Q: The target is a ricin B lectin domain-containing protein from Phytophthora, possibly just one domain of it: MASKHDIVSIMNRHTGMVLEQNLLNNSIQAFDSDLDESAHQWFRVPIGGGYFVYKNVATGNVLEHWDLKEGSGNTVAMSDDVNGPKRQWFEAKLGDIFIGLRNRASRLYIDHYGSREIRTSGEGCNYVEHRYHEEF

The starting binder is this nanobody: QVQLQESGGGLVQAGGSLRLSCAASGSTSGIRKMGWYRQAPGKQRELVAAIFKIGLLDYANSVKGRFTISRDNAANTVYLQMNSLKPEDTAVYYCNVFAGVNGEYIGEYWGQGTQVTVSS

Backbone model:
Amino acid sequence: MASKHDIVSIMNRHTGMVLEQNLLNNSIQAFDSDLDESAHQWFRVPIGGGYFVYKNVATGNVLEHWDLKEGSGNTVAMSDDVNGPKRQWFEAKLGDIFIGLRNRASRLYIDHYGSREIRTSGEGCNYVEHRYHEEF
Amino acid sequence: QVQLQESGGGLVQAGGSLRLSCAASGSTSGIRKMGWYRQAPGKQRELVAAIFKIGLLDYANSVKGRFTISRDNAANTVYLQMNSLKPEDTAVYYCNVFAGVNGEYIGEYWGQGTQVTVSS
């Protein structure tokens, strides 16, 4: 095996803050991009068809839309199972370097704006992925 | 709390240049993104340009190649150099800042706006 998957921070285009798994629970929140800790870092694992799994570097758990409904507090990282469509995400190109992250199961996008709580909605918001150096 | 002071707007002929400034004061250590939006009469407010703390730049397609955003980190001041101005650039330009406030909230701050008018 030659290389690891990309490690990324997932930064909101509007706020400049990154997706983080709260290490005290399974929730995902928006955090300051100044913090260089593994809770803000995700293995970006391609699974074909433009879909990815995002595995948290700190926990090994994968980004998931839990209850498949629009709203706050329903994006989590609580399972390491990569096979469920709740944990698979389409990178929708929205500009030169910006993407929307659309859940395969719910077809809803990750979103946040004025709160640290991550939401899902039909419109979503734009993110940019900051890639770290490959580590071997 | 973050306070924003904008300056540099005015009247200019098409093809001309203006430089906008936005100085942030108060609780500035948490600032993650600074930039400008604009709003013309009867239109929605739109992004013009932004600079992230990590140095990433975001420009509206309509201004790429003509406008340049830059930041003086020591002064918490962002600048928008606007060259080759067109009448369609006429709008009120608003400084916009996002900053972490505490562990629960994200602060969004807006300036009062500065008028830019480009005559043909």
């Amino acid at each position: 095996m030659a290389s690891k998957h990309d490690i990324v921070s997932i930064m909101n285009r509007h706020t400049g803050m990154v997706l983080e798994q709260n290490l005290l629970n399974n929730s995902i929140q928006a955090f300051d991009s100044d913090l260089d800790e593994s809770a803000h870092q995700w293995f970006r694992v391609p699974i074909g068809g433009g879909y990815f799994v995002y595995k948290n570097v700190a926990t090994g758990n994968v980004l998931e839309h839990w209850d498949l409904k629009e709203g706050s507090g329903n994006t989590v990282a609580m399972s390491d199972d990569v096979n469920g469509p709740k944990r698979q995400w389409f990178e929708a190109k929205l500009g030169d370097i910006f993407i929307g992250l659309r859940n395969r199961a719910s077809r809803l996008y990750i979103d946040h704006y004025g709160s640290r709580e991550i939401r899902t909605s039909g419109e979503g918001c734009n993110y940019v992925e900051h890639r770290y150096h490959e580590e071997f | 709390q973050v306070q924003l002071q904008e300056s540099g707007g005015g009247l200019v002929q098409a093809g001309g240049s203006l430089r906008l400034s936005c100085a942030a004061s108060g609780s500035t250590s948490g600032i993650r993104k600074m930039g400008w939006y604009r709003q013309a009469p009867g239109k929605q407010r739109e992004l013009v340009a932004a600079i992230f703390k990590i140095g990433l730049l975001d420009y509206a397609n309509s201004v790429k190649g003509r406008f340049t955003i830059s930041r003086d980190n020591a002064a918490n001041t962002v600048y928008l150099q606007m060259n080759s101005l067109k009448p369609e650039d006429t709008a009120v330009y608003y400084c916009n800042v996002f900053a972490g406030v505490n562990g629960e909230y994200i602060g969004e701050y807006w300036g009062q706006g500065t008028q830019v008018t480009v005559s043909s």

How does it sit on the target?

A: Numbering each chain sequentially, CDR1 and CDR2 meet the target's Met11 to Met17 stretch, while CDR3 lies against His14, Thr15, Met17 and the Tyr113 to Arg116 loop. Binder Asp58 and Lys64 form salt bridges with target Arg13 and Asp96, respectively. All structures and binding outcomes here are computed rather than measured. Each mutant is compared with the reference, the best design so far.

Q: The backbone of binder Gly103, in CDR3, hydrogen-bonds to target Arg116. What does G103E do?

A: It is predicted to improve binding, and this mutant becomes the reference. Glu103 only grazes Arg116, so a salt bridge is an unlikely explanation. Backbone hydrogen bonds appear from binder Asn102 to target Arg116 and from binder Ile106 to target Gly114, suggesting that the loop settles differently.

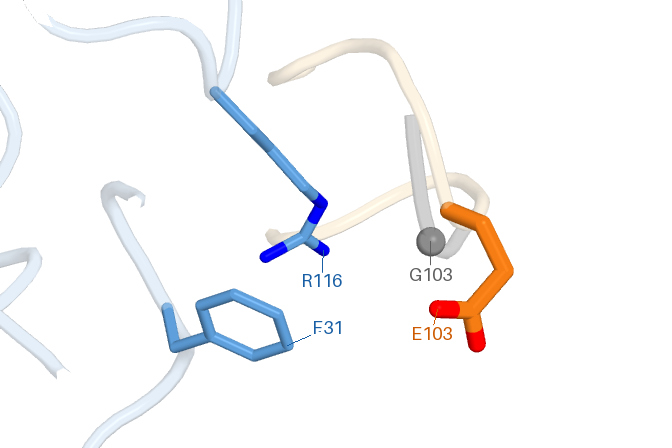
G103E near target Phe31 and Arg116, with the old side chain gray, the new one orange and target residues blue. These views use one predicted model apiece and draw its polar contacts as dashes; only those that persist from model to model count as bonds in the text.

Q: In CDR2, Leu56 rests against target Ile97 and Val128. What about L56R?

A: The modelled interaction gets much weaker, and the mutant has no reliable placement. This hydrophobic patch probably accommodates a charged side chain poorly.

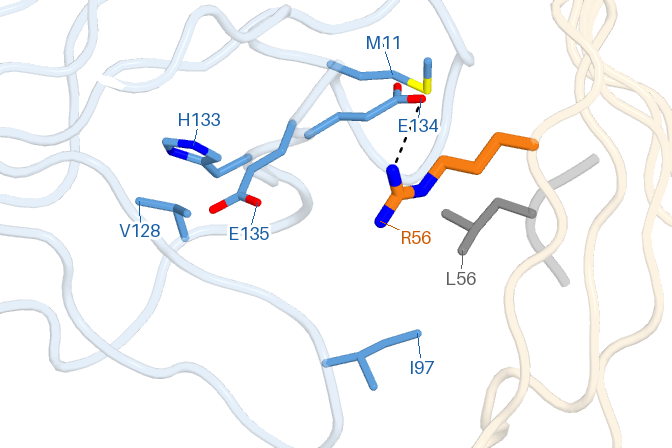
L56R with nearby target residues, including Met11, Ile97 and Val128.

Q: The binder's Phe98, in CDR3, touches target His14, Thr15 and Tyr113. How does F98I fare?

A: This substitution is predicted to impair binding. Ile98 keeps only the Thr15 contact, and binder Arg32 loses touch with target Gly16. A smaller, branched side chain seems unable to cover the surface that the flat ring does.

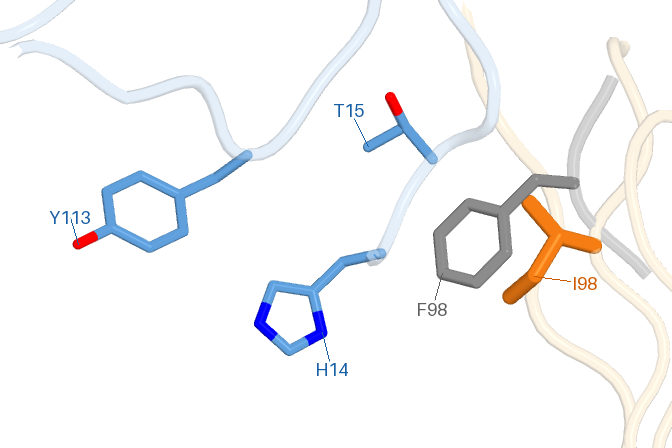
F98I beside target His14, Thr15 and Tyr113.

Q: Glu104 in CDR3 makes a backbone-to-backbone hydrogen bond with target Arg116. What happens with E104M?

A: Predicted binding is about the same, so the reference stays. Met104 retains the bond, which does not involve its side chain.

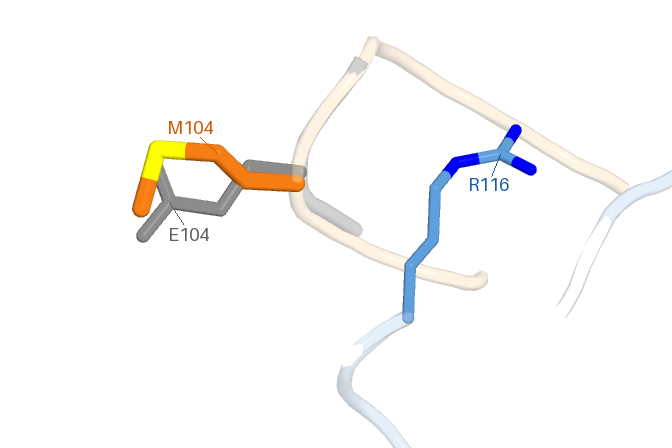
E104M beside target Arg116.

Q: Lys33 in CDR1 hydrogen-bonds to the backbone of target Arg13 and His14 and lies against His14 and Thr15. Gly100 in CDR3 skims target Met17, Asp32 and Arg116. What about K33F with G100L?

A: Together they are predicted to impair binding severely, leaving no trustworthy bound arrangement. Phenylalanine cannot supply lysine's side-chain hydrogen bonds, and leucine may crowd the space around position 100. Either or both could be responsible.

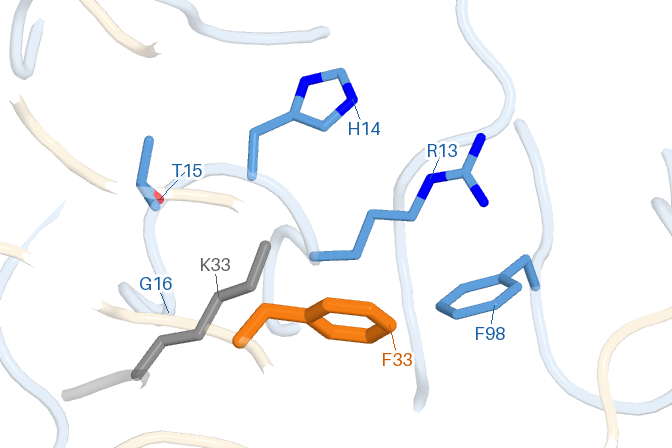
K33F among target Arg13, His14, Thr15, Gly16 and Phe98.

Q: Back at binder Phe98, against target His14, Thr15 and Tyr113, what does F98L do?

A: The modelled interaction becomes far weaker, with no dependable pose. Since isoleucine also falls short, the ring's shape probably matters beyond its hydrophobicity. The contacts do not explain why leucine costs more.

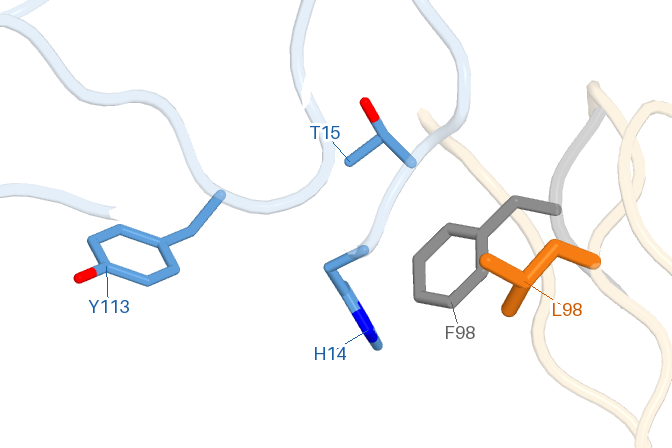
F98L beside target His14, Thr15 and Tyr113.

Q: And F98L paired with Y105S, where CDR3's Tyr105 lightly brushes target Gly114 and Arg116?

A: Again the prediction is greatly impaired binding and an uncertain placement. F98L does that alone, so this mutant says little about serine.

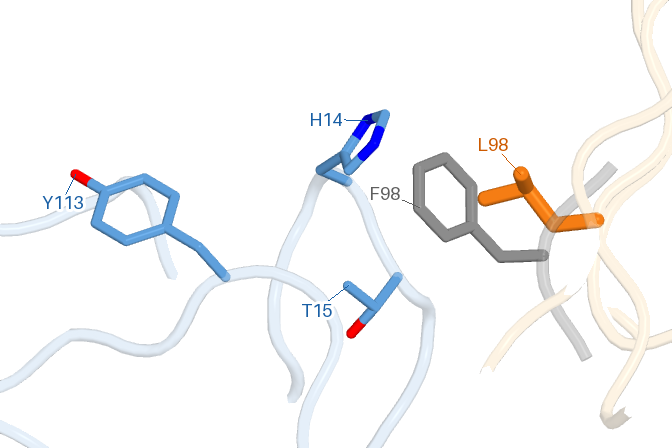
F98L in the double mutant, with target His14, Thr15 and Tyr113.

Q: Arg32 in CDR1 lies against target Gly16, Met17 and Asp32. What comes of R32Q?

A: The modelled interaction gets stronger, and R32Q joins G103E in the reference. Gln32 keeps those contacts and adds hydrogen bonds to the backbone and side chain of target Ser33. Its shorter, neutral side chain can both donate and accept, which plausibly suits this polar loop.

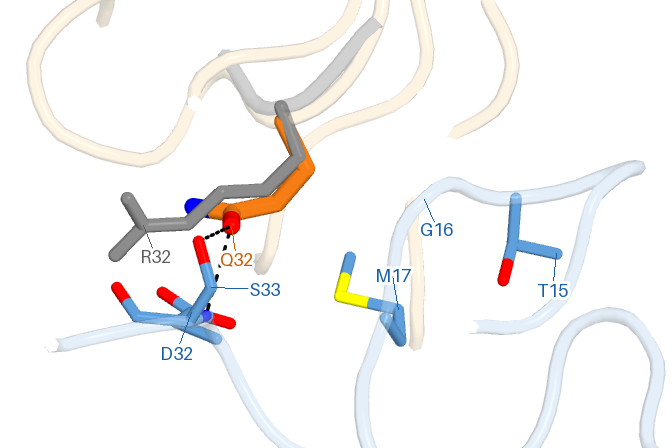
R32Q among target Thr15, Gly16, Met17, Asp32 and Ser33.

Q: Gly30 in CDR1 just reaches target Asp32. Ile106 in CDR3 nestles against target Met17, Gly114, Ser115 and Arg116, with its backbone bond to Gly114. How about G30I with I106L?

A: The pair is predicted to impair binding. Ile30 still hardly meets Asp32, while Leu106 keeps the old contacts and adds target Thr15. These contacts do not account for the loss.

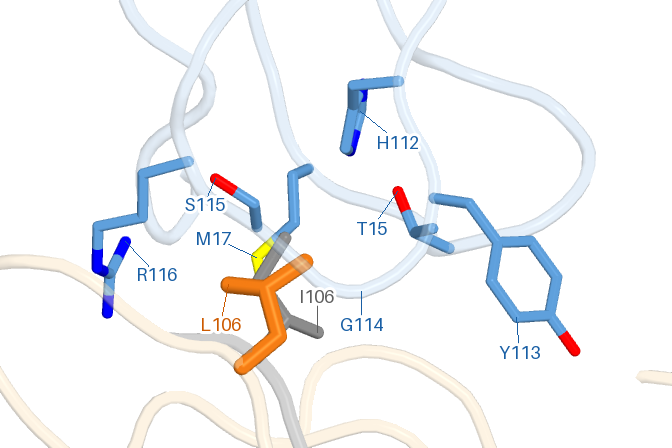
I106L with target Thr15, Met17 and the His112 to Arg116 loop.

Q: What does E104P do, given binder Glu104's backbone bond to target Arg116?

A: The modelled interaction is essentially unchanged, and Glu104 stays. Pro104 preserves that bond. Binder Val101 and Tyr105 gain backbone bonds to Arg116 and Glu103 settles against it, but the Asn102 and Ile106 backbone bonds disappear. The gains and losses may cancel.

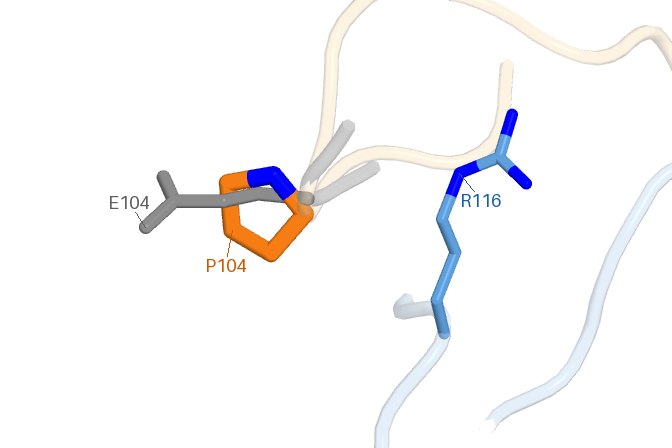
E104P beside target Arg116.

Q: Phe52 in CDR2 sits against target Met11, Arg13 and Gly16. What about F52Y together with E104R, at that backbone-bonded CDR3 position?

A: This mutant is predicted to improve binding, and both substitutions enter the reference. Tyr52 keeps the ring contacts and adds a hydrogen bond to the backbone of target Arg13, while Arg104 retains the bond to target Arg116. The new hydroxyl is a plausible cause, but no mutant isolates either substitution.

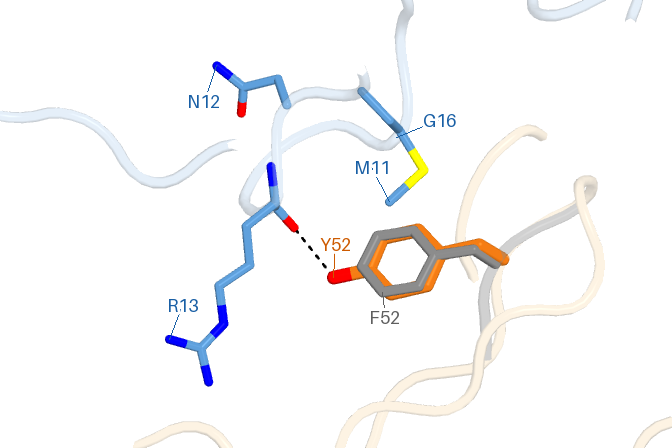
F52Y beside target Met11, Asn12, Arg13 and Gly16.

Q: Binder Tyr105 now leans on target Ser115, and Ile106 still meets target Met17 and Gly114 to Arg116. What follows from Y105R with I106M?

A: The modelled interaction weakens. Arg105 trades the Ser115 contact for a backbone bond to Arg116. Met106 reaches target Thr15 and His112 but loses its Arg116 contact and the Gly114 hydrogen bond. A poorer loop fit is possible, though the substitutions' effects cannot be separated.

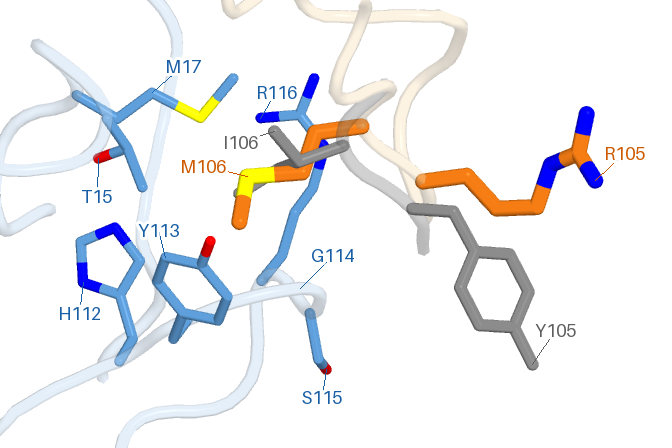
Y105R and I106M with target Thr15, Met17 and the His112 to Arg116 loop.

Q: In this reference, binder Leu56 touches target Val128, and Tyr105 touches target Ser115. How does L56F with Y105M fare?

A: Predicted binding holds level, and neither is kept. Phe56 spreads across target Ile97, Phe98 and Val128. Met105 only grazes target Arg116, and binder Ile106 loses its bond to target Gly114. Broader hydrophobic contact may offset the CDR3 losses.

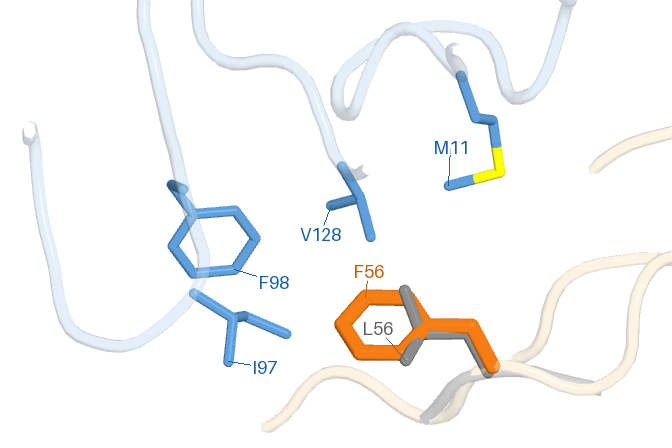
L56F with target Met11, Ile97, Phe98 and Val128.

Q: Binder Tyr52 covers target Met11, Arg13 and Gly16 and bonds to the Arg13 backbone. What about Y52V?

A: It is predicted to impair binding sharply. Val52 still touches Met11 and Gly16 but loses Arg13 altogether. Both phenylalanine and tyrosine contact Arg13, so the reach of an aromatic ring appears important.

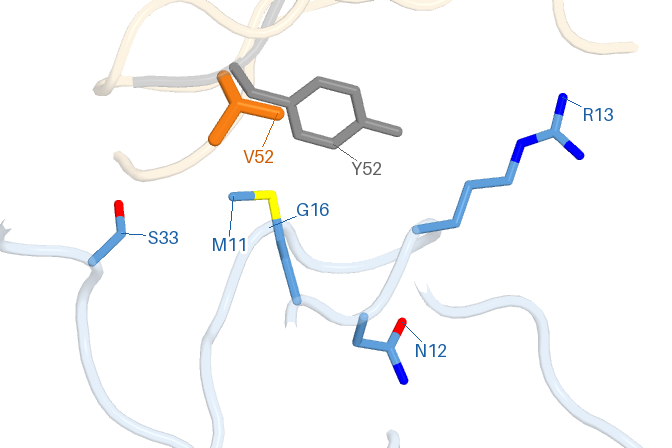
Y52V among target Met11, Asn12, Arg13, Gly16 and Ser33.

Q: Binder Gln32 touches target Gly16, Met17 and Asp32 and bonds to Ser33, while Gly100 skims target Met17, Asp32 and Arg116. What does Q32R with G100A do?

A: The modelled interaction gets much weaker. Arg32 forms salt bridges with target Asp32 and Asp34 but loses the Ser33 bonds, and Ala100 brushes only Met17 and Arg116. This fits the earlier preference for glutamine, although alanine may also restrict the CDR3 backbone.

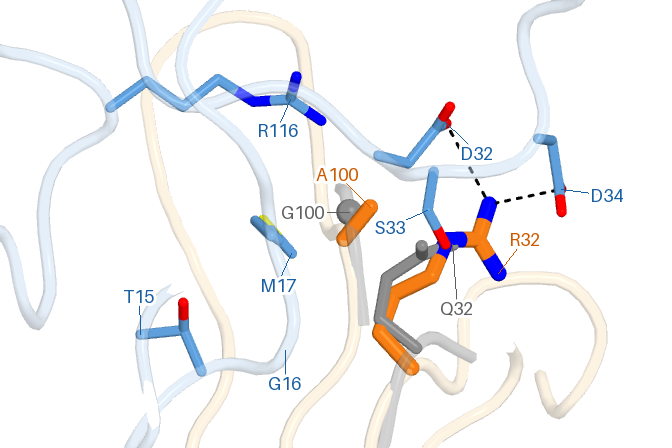
Q32R and G100A with target residues including Met17, Asp32, Ser33, Asp34 and Arg116.

Q: Which design comes out best overall?

A: The one carrying R32Q, F52Y, G103E and E104R: QVQLQESGGGLVQAGGSLRLSCAASGSTSGIQKMGWYRQAPGKQRELVAAIYKIGLLDYANSVKGRFTISRDNAANTVYLQMNSLKPEDTAVYYCNVFAGVNERYIGEYWGQGTQVTVSS

Its predicted binding is far stronger than the starting design's, with moderate confidence in the modelled interface.

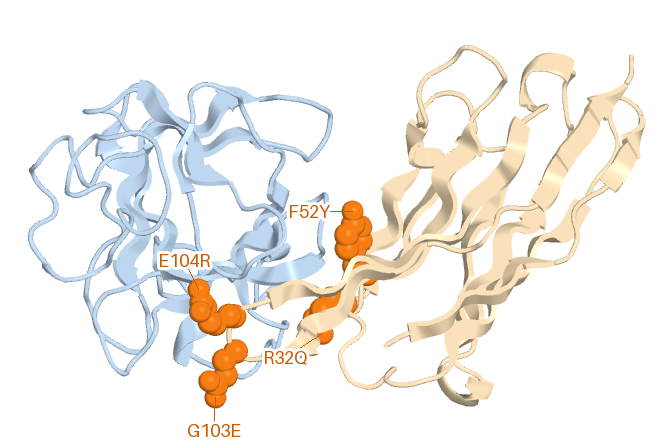
The final complex, with the target pale blue, the binder pale orange and side chains that differ from the start as orange spheres.

Q: What does this target want from a binder?

A: The predictions favor aromatic rings at binder positions 52 and 98, against the target's Met11 to Gly16 stretch, with Tyr52 also bonding to its backbone. They favor glutamine at 32 for target Ser33, and a hydrophobic residue at 56 beside target Val128. In CDR3 they favor Glu103 over glycine, with backbone hydrogen bonds to target Gly114 and Arg116, while position 104 tolerates varied side chains. The salt bridges from binder Asp58 and Lys64 persist, though their contribution is untested.

The predictions argue against arginine at 56 and against replacing either ring with a smaller aliphatic side chain. Binder Lys33, Gly100 and Ile106 also look worth keeping, but that evidence comes only from paired substitutions.